Tuning a minibinder against a DUF6968 protein

The target is a DUF6968 domain-containing protein from Nitrobacteraceae: MEEFMARTLMVQAKDNSQRVDVQIFPPKAGKSSWECAWQIKWPDRTRANSAHGVDSVQALLHAMQMVGSELYTSQEHRSGLLTWKEGYSGYGFPVPARIRDLLLRDDARFL

The starting minibinder has 66 residues: MLSEEELKLLDSIITELVEKGYSSEEIYEKAKERFMKVYPKTSEILAYLKIFDYIIYAALYRYRNQ

The two are predicted to dock like this:
Amino acid sequence: MEEFMARTLMVQAKDNSQRVDVQIFPPKAGKSSWECAWQIKWPDRTRANSAHGVDSVQALLHAMQMVGSELYTSQEHRSGLLTWKEGYSGYGFPVPARIRDLLLRDDARFL
Amino acid sequence: MLSEEELKLLDSIITELVEKGYSSEEIYEKAKERFMKVYPKTSEILAYLKIFDYIIYAALYRYRNQ
Repeated sequence: MEEFMARTLMVQAKDNSQRVDVQIFPPKAGKSSWECAWQIKWPDRTRANSAHGVDSVQALLHAMQMVGSELYTSQEHRSGLLTWKEGYSGYGFPVPARIRDLLLRDDARFL
Repeated sequence: MLSEEELKLLDSIITELVEKGYSSEEIYEKAKERFMKVYPKTSEILAYLKIFDYIIYAALYRYRNQ
């Protein structure tokens, strides 16, 4: 089976950092639309859902945008504890236009 | 971006479909059909984009009102 698309982020806890594992699965043709599943494994919970589109590209784009939206609307983001890479302010996922004003500096500049 | 009329329509449609327990795939398909009946010039591609935009709007609204 093909490799999953994955990203690891970190949540800063009081005494340690904990992993946040993001996976986006290959788009698959469904009954009436393309479907692209995703999941985010937080240290204390797993969030999962699917995006839909008219073709595999749109389903994939929407899945990445749903992940971006999940990250930016998380309590971990709101509290300032979520990071992806040192020196980069943001999480590196595209977001829908409706939430662009929430983006951290480098996501806003480059995505 | 959704107009105020489009947003109210999709809110009504999708809220009903969610309450009835339809799957995500069924919600997209049924919402697309109903939206295009009201706005017949809308292409299928644009209908999908507007439904997606509504889904994000609803998620953001819930986030802001927690």

The target site spans a strand (N49 to G53), a helical face including Q58, H62, Q65, M66, S69 and T73, a loop around S32, and a patch from P96 to L102. Every structure and binding effect here is computed, not measured. Each design is compared with the baseline, the best design so far. Residues belong to the binder unless marked as the target's.

What does F52E+Y63R, both in helix 3, do to the starting design?

Result: It is predicted to weaken binding. Neither version can be placed reliably on the target, so contacts offer no explanation.

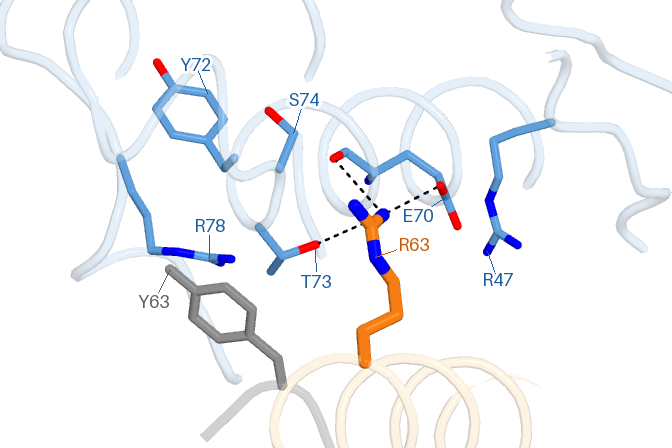
Y63R near target E70, T73 and R78, with the old side chain gray, the new one orange and target residues blue. Only one of the repeated predictions is pictured each time, with dashes for its possible hydrogen bonds; the description keeps to bonds found in a majority of the models.

How does S24T+D53E, in helices 2 and 3, compare with the start?

Result: The pair is predicted to impair binding. Each side chain gains a carbon, but the binding geometry remains too uncertain to say why that matters.

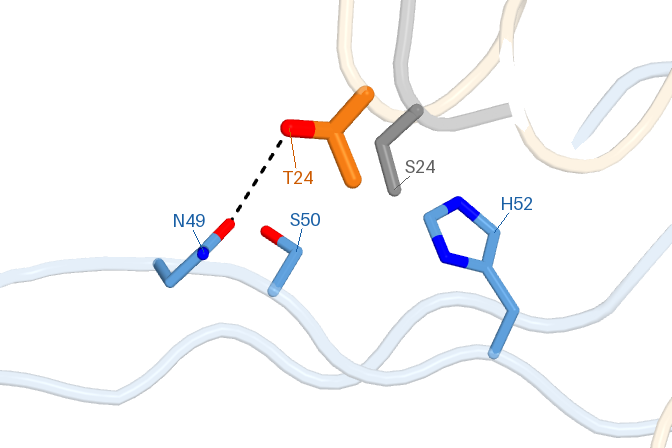
S24T beside target N49, S50 and H52.

What happens with L49E+F52H in helix 3?

Result: This design is predicted to strengthen binding greatly and becomes the baseline. The binder now has a well-defined position, where E49 hydrogen-bonds to target Q58 and H62, and binder H52 rests against target H62 and hydrogen-bonds to target Q65. Polar groups probably suit this polar patch better than leucine and phenylalanine, though neither substitution can be credited alone.

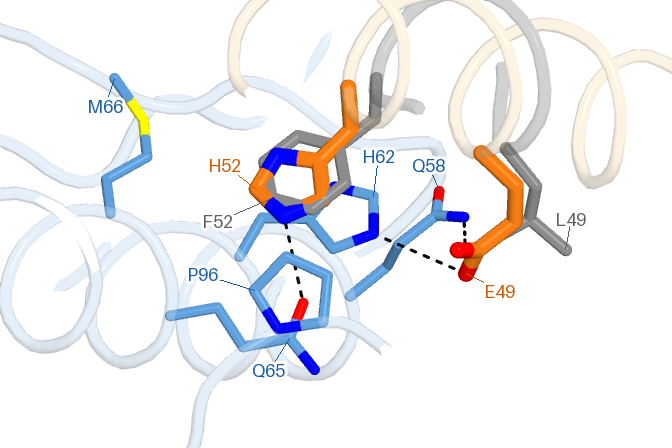
L49E+F52H with target Q58, H62, Q65 and M66.

What follows from Y28F+Y57M, in helices 2 and 3?

Result: It is predicted to destabilize the complex severely. Position 28 still meets target H52, and position 57 target R98. E49 gains packing against target H62, while E25 loses it against target H52. These modest shifts do not explain so large an effect.

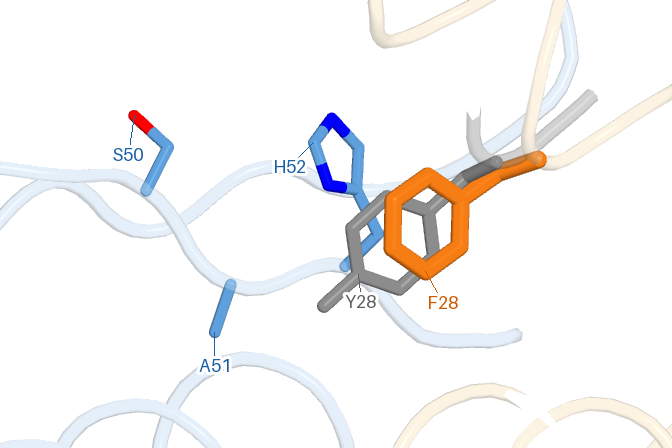
Y28F beside target S50, A51 and H52.

And Y28E+Y57I, at the same positions?

Result: This pair is predicted to weaken binding sharply. The tyrosines lay against target H52 and R98, and the binder now has no dependable placement. Together with the previous design, this suggests that at least one tyrosine matters.

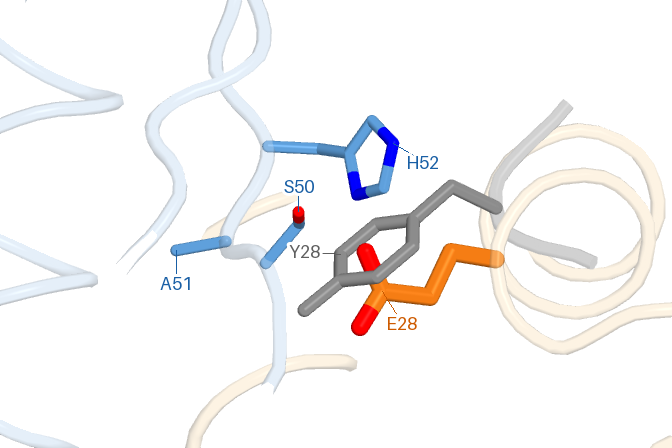
Y28E with target S50, A51 and H52.

How does E49K+D53E in helix 3 fare?

Result: It is predicted to impair binding greatly, leaving the binder's position unresolved. Lysine reverses the charge of the residue that bonded to target Q58 and H62, while glutamate lengthens the one that formed a salt bridge with target R98. Either could be responsible.

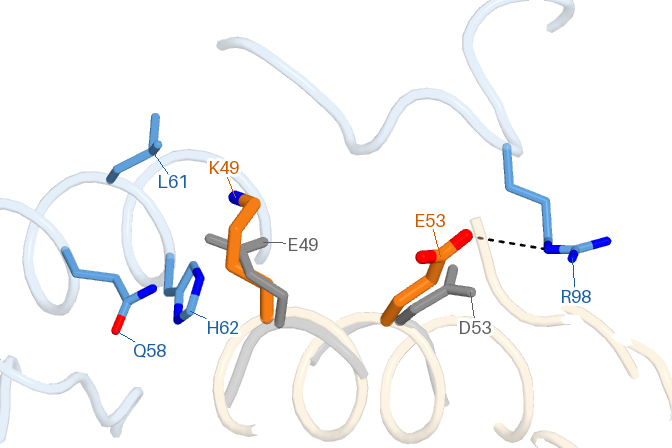
E49K+D53E near target Q58, H62 and R98.

What about L2S+E49L, in the N-terminal loop and helix 3?

Result: The design is predicted to destabilize the complex strongly, and no clear binding geometry survives. L2 only grazed target R98, so the likelier cause is that leucine cannot make E49's hydrogen bonds to target Q58 and H62.

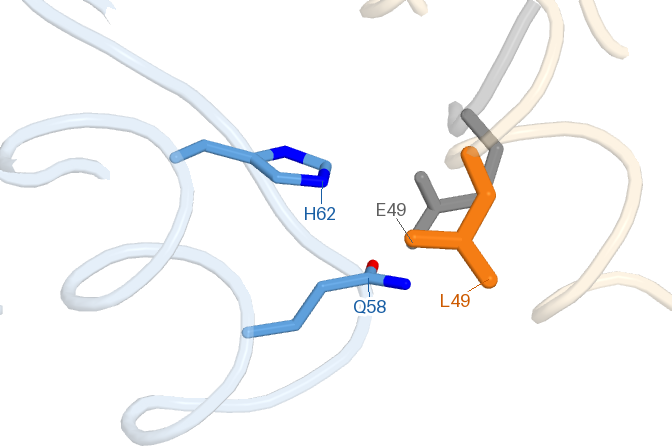
E49L facing target Q58 and H62.

What does E44I+I56W do in helix 3?

Result: It is predicted to weaken binding by a wide margin, with no reliable placement. E44 was marginal, at the edge of target V54, whereas I56 nestled against target M66 and P96. Tryptophan may be too bulky for that hydrophobic spot.

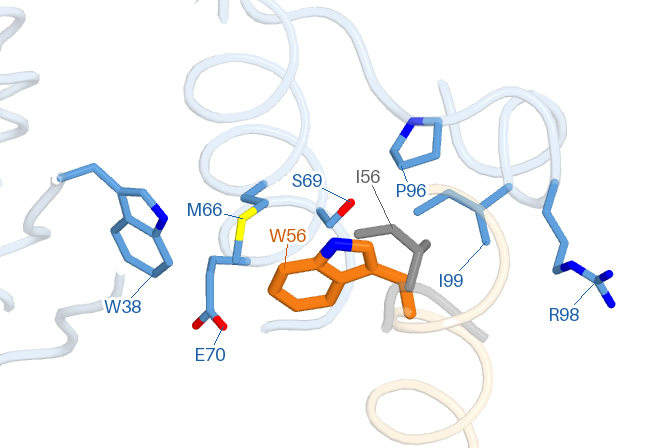
I56W among target M66, S69, P96 and I99.

How does the baseline respond to E25Y+R64W, in helices 2 and 3?

Result: The pair is predicted to impair binding. Y25 keeps contact with target H52 and hydrogen-bonds to target S32, but drops the bond to the backbone of target K31. W64 finds no lasting partner, so losing R64's salt bridge with target D101 is a plausible cost.

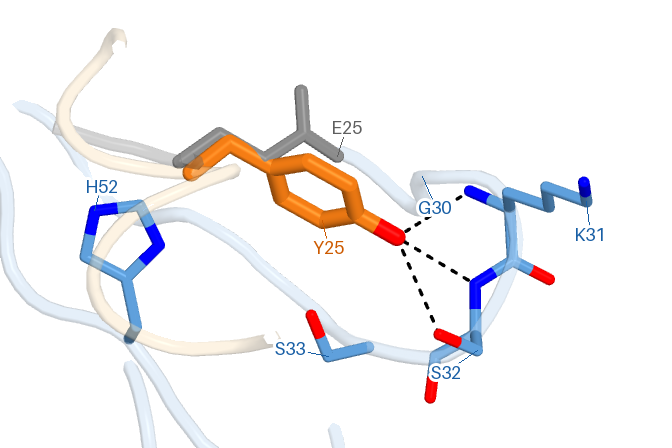
E25Y beside target K31, S32 and H52.

What comes of L2V+S24M, in the N-terminal loop and helix 2?

Result: It is predicted to destabilize the complex. Position 2 brushes target R98 either way. Methionine gives up serine's hydrogen bond to target H52 and only skims the strand, while E25 loses its bond to the backbone of target S32. A small polar residue seems to fit position 24 better.

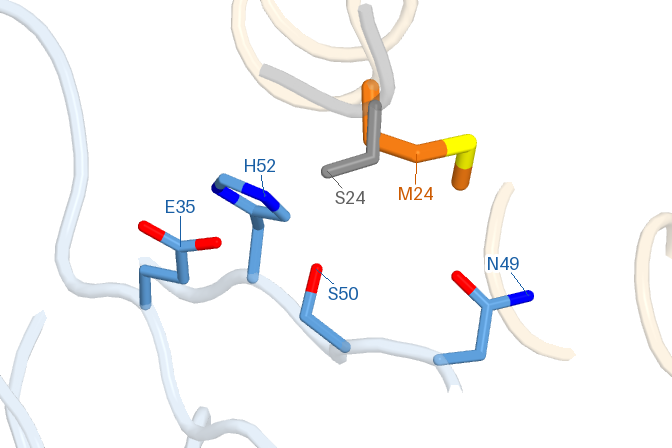
S24M near target N49, S50 and H52.

What is the effect of I45F+A59L in helix 3?

Result: This design is predicted to stabilize the complex greatly and becomes the baseline, retaining L49E+F52H. F45 keeps the contact with target V54 and the backbone hydrogen bond to target Q58, and now also packs against that glutamine. L59 reaches target S69 and T73, where alanine had no steady partner. The added packing probably outweighs Y48's lost contact with target S33, though each substitution's share is unknown.

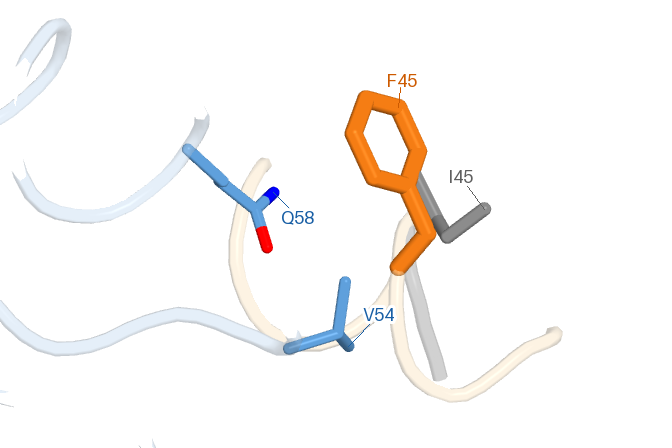
I45F with target V54 and Q58.

How does E25D+Y48M, in helices 2 and 3, compare with this baseline?

Result: It is predicted to weaken binding severely. D25 hydrogen-bonds to target H52, but loses the backbone of target K31 and sits near target E35, where like charges may repel. M48 keeps tyrosine's partners, target H52, G53 and V54. Farther along, I56 leaves target S69, and L59 leaves target S69 and T73.

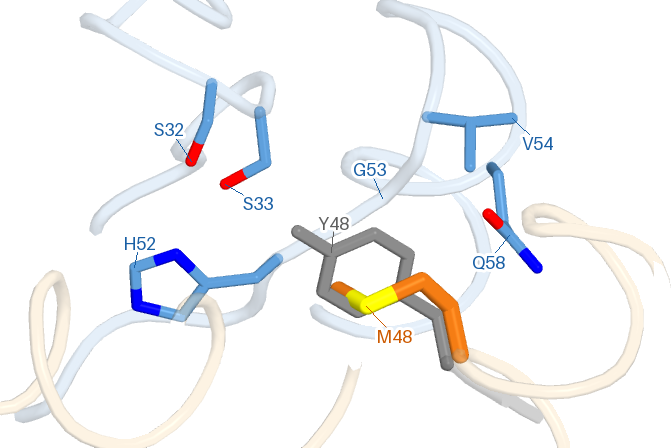
Y48M beside target H52, G53 and V54.

What happens with E25T+D53Y, in the same two helices?

Result: These substitutions are predicted to impair binding greatly. T25 hardly reaches the target, giving up the bond to target K31, and Y53 replaces the salt bridge to target R98 with packing. S24 loses target H52 and Y63 loses target L102. New contacts with target S32 and S33 apparently cannot compensate.

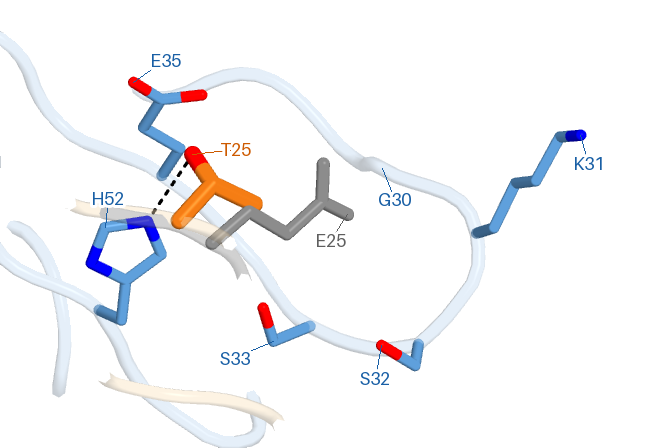
E25T near target K31, E35 and H52.

Where does F45L+H52Q in helix 3 lead?

Result: It is predicted to weaken binding. L45 keeps target V54 and the backbone bond, but no longer packs against target Q58. Q52 retains histidine's partners and adds contact with target M66 and a bond to the backbone of target H62. Meanwhile I56 loses target M66 and Y63 loses target L102, so local gains may be offset by lost packing elsewhere.

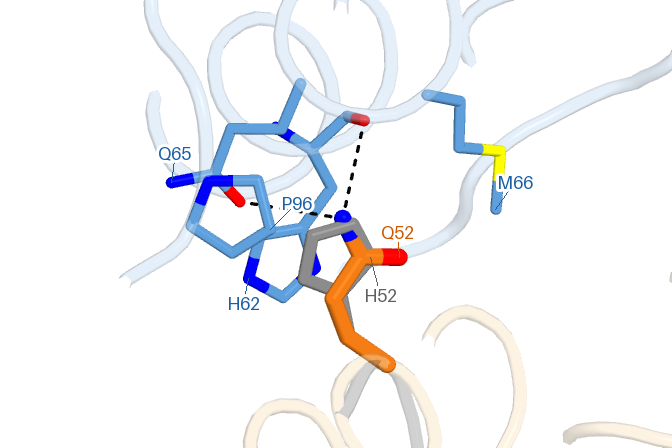
Binder H52Q with target H62, Q65 and M66.

What about D53Y+L59H, also in helix 3?

Result: The pair is predicted to destabilize the complex strongly. Y53 touches and hydrogen-bonds to target R98, but lacks aspartate's charge. H59 bonds to target T73 and gives up target S69. Y57 and Y63 lose contacts too. Both designs containing D53Y remove the salt bridge, which suggests that it matters.

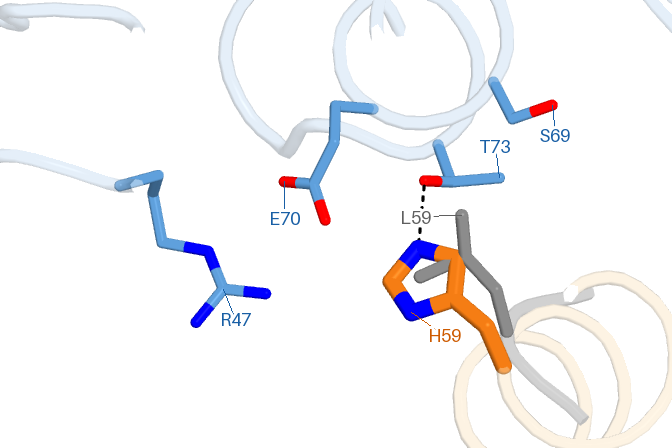
L59H beside target S69, E70 and T73.

How does F45V+Y48L, early in helix 3, fare?

Result: It is predicted to impair binding sharply. V45 stops packing against target Q58, and L48 no longer reaches target H52. Despite new hydrogen bonds elsewhere, E25, L59 and Y63 lose packing, and E25 approaches the like charge of target E35. The aromatic rings probably cover this surface better than smaller, branched side chains.

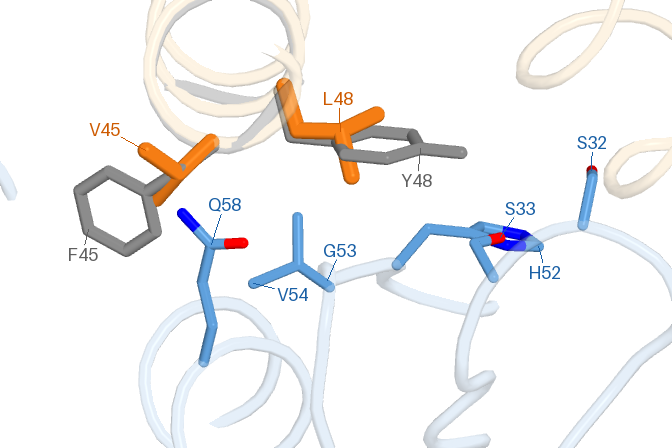
F45V+Y48L with target H52, G53, V54 and Q58.

What does L59Y+Y63F do late in helix 3?

Result: It is predicted to weaken binding. Y59 trades leucine's hold on target S69 and T73 for glancing contact with target R47 and E70. F63 keeps target T73 but loses target R78 and L102, and R64's salt bridge with target D101 disappears. This end of the helix appears less well seated.

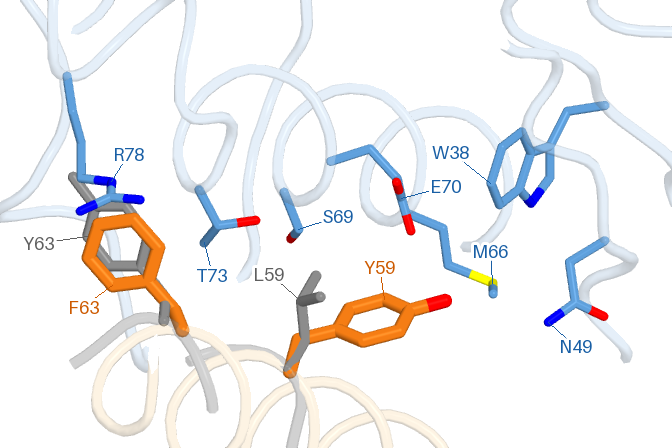
L59Y+Y63F near target S69, E70, T73 and R78.

What follows from the charge reversals E25K+R64E, in helices 2 and 3?

Result: They are predicted to destabilize the complex greatly. K25 exchanges the bond to target K31 for a salt bridge with target E35, but E64 cannot pair with target D101. S24 switches from target H52 to target N49, and L59 loses its packing. The new bridge and added contacts from Y28 and L60 seem insufficient to cover these losses.

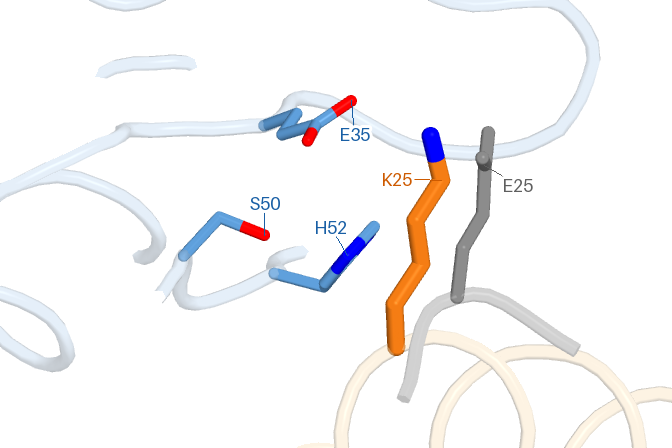
E25K with target E35, S50 and H52, the old binder overlaid on the new pose.

The best design overall carries I45F+L49E+F52H+A59L and is predicted to bind far more strongly than the start, with a confidently modelled interface: MLSEEELKLLDSIITELVEKGYSSEEIYEKAKERFMKVYPKTSEFLAYEKIHDYIIYALLYRYRNQ

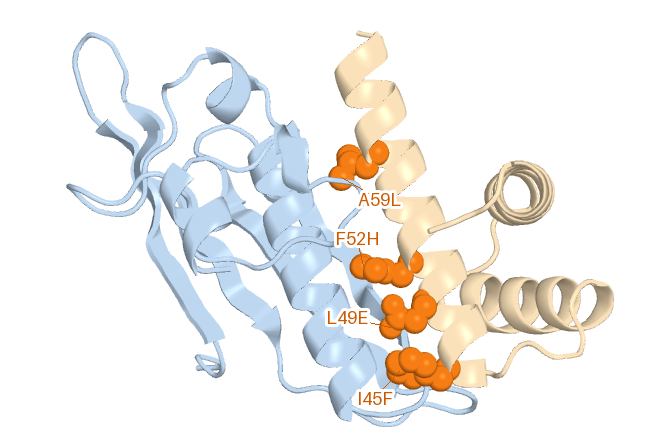
The final complex, with the target pale blue, the binder pale orange and side chains that differ from the start as orange spheres.

The predictions favor a binder whose helix 3 presents a polar centre flanked by packing residues. E49 and binder H52 supply hydrogen bonds to target Q58, H62 and Q65. On one side, aromatic F45 and Y48 cover the surface around target V54. On the other, aliphatic I56, L59 and L60 and aromatic Y63 spread over target M66, S69, T73, I99 and L102. Acidic D53 pairs with target R98, with Y57 alongside, and basic R64 pairs with target D101. From helix 2, small polar S24, the longer E25 and aromatic Y28 gather around target H52.

The predictions disfavor leucine or lysine at 49, tryptophan at 56, rings at 59, smaller side chains at 45 and 48, and removal of either salt bridge. Because every substitution came in a pair, these preferences remain inferences. They also favor judging the whole interface, since a new local contact often comes with losses elsewhere.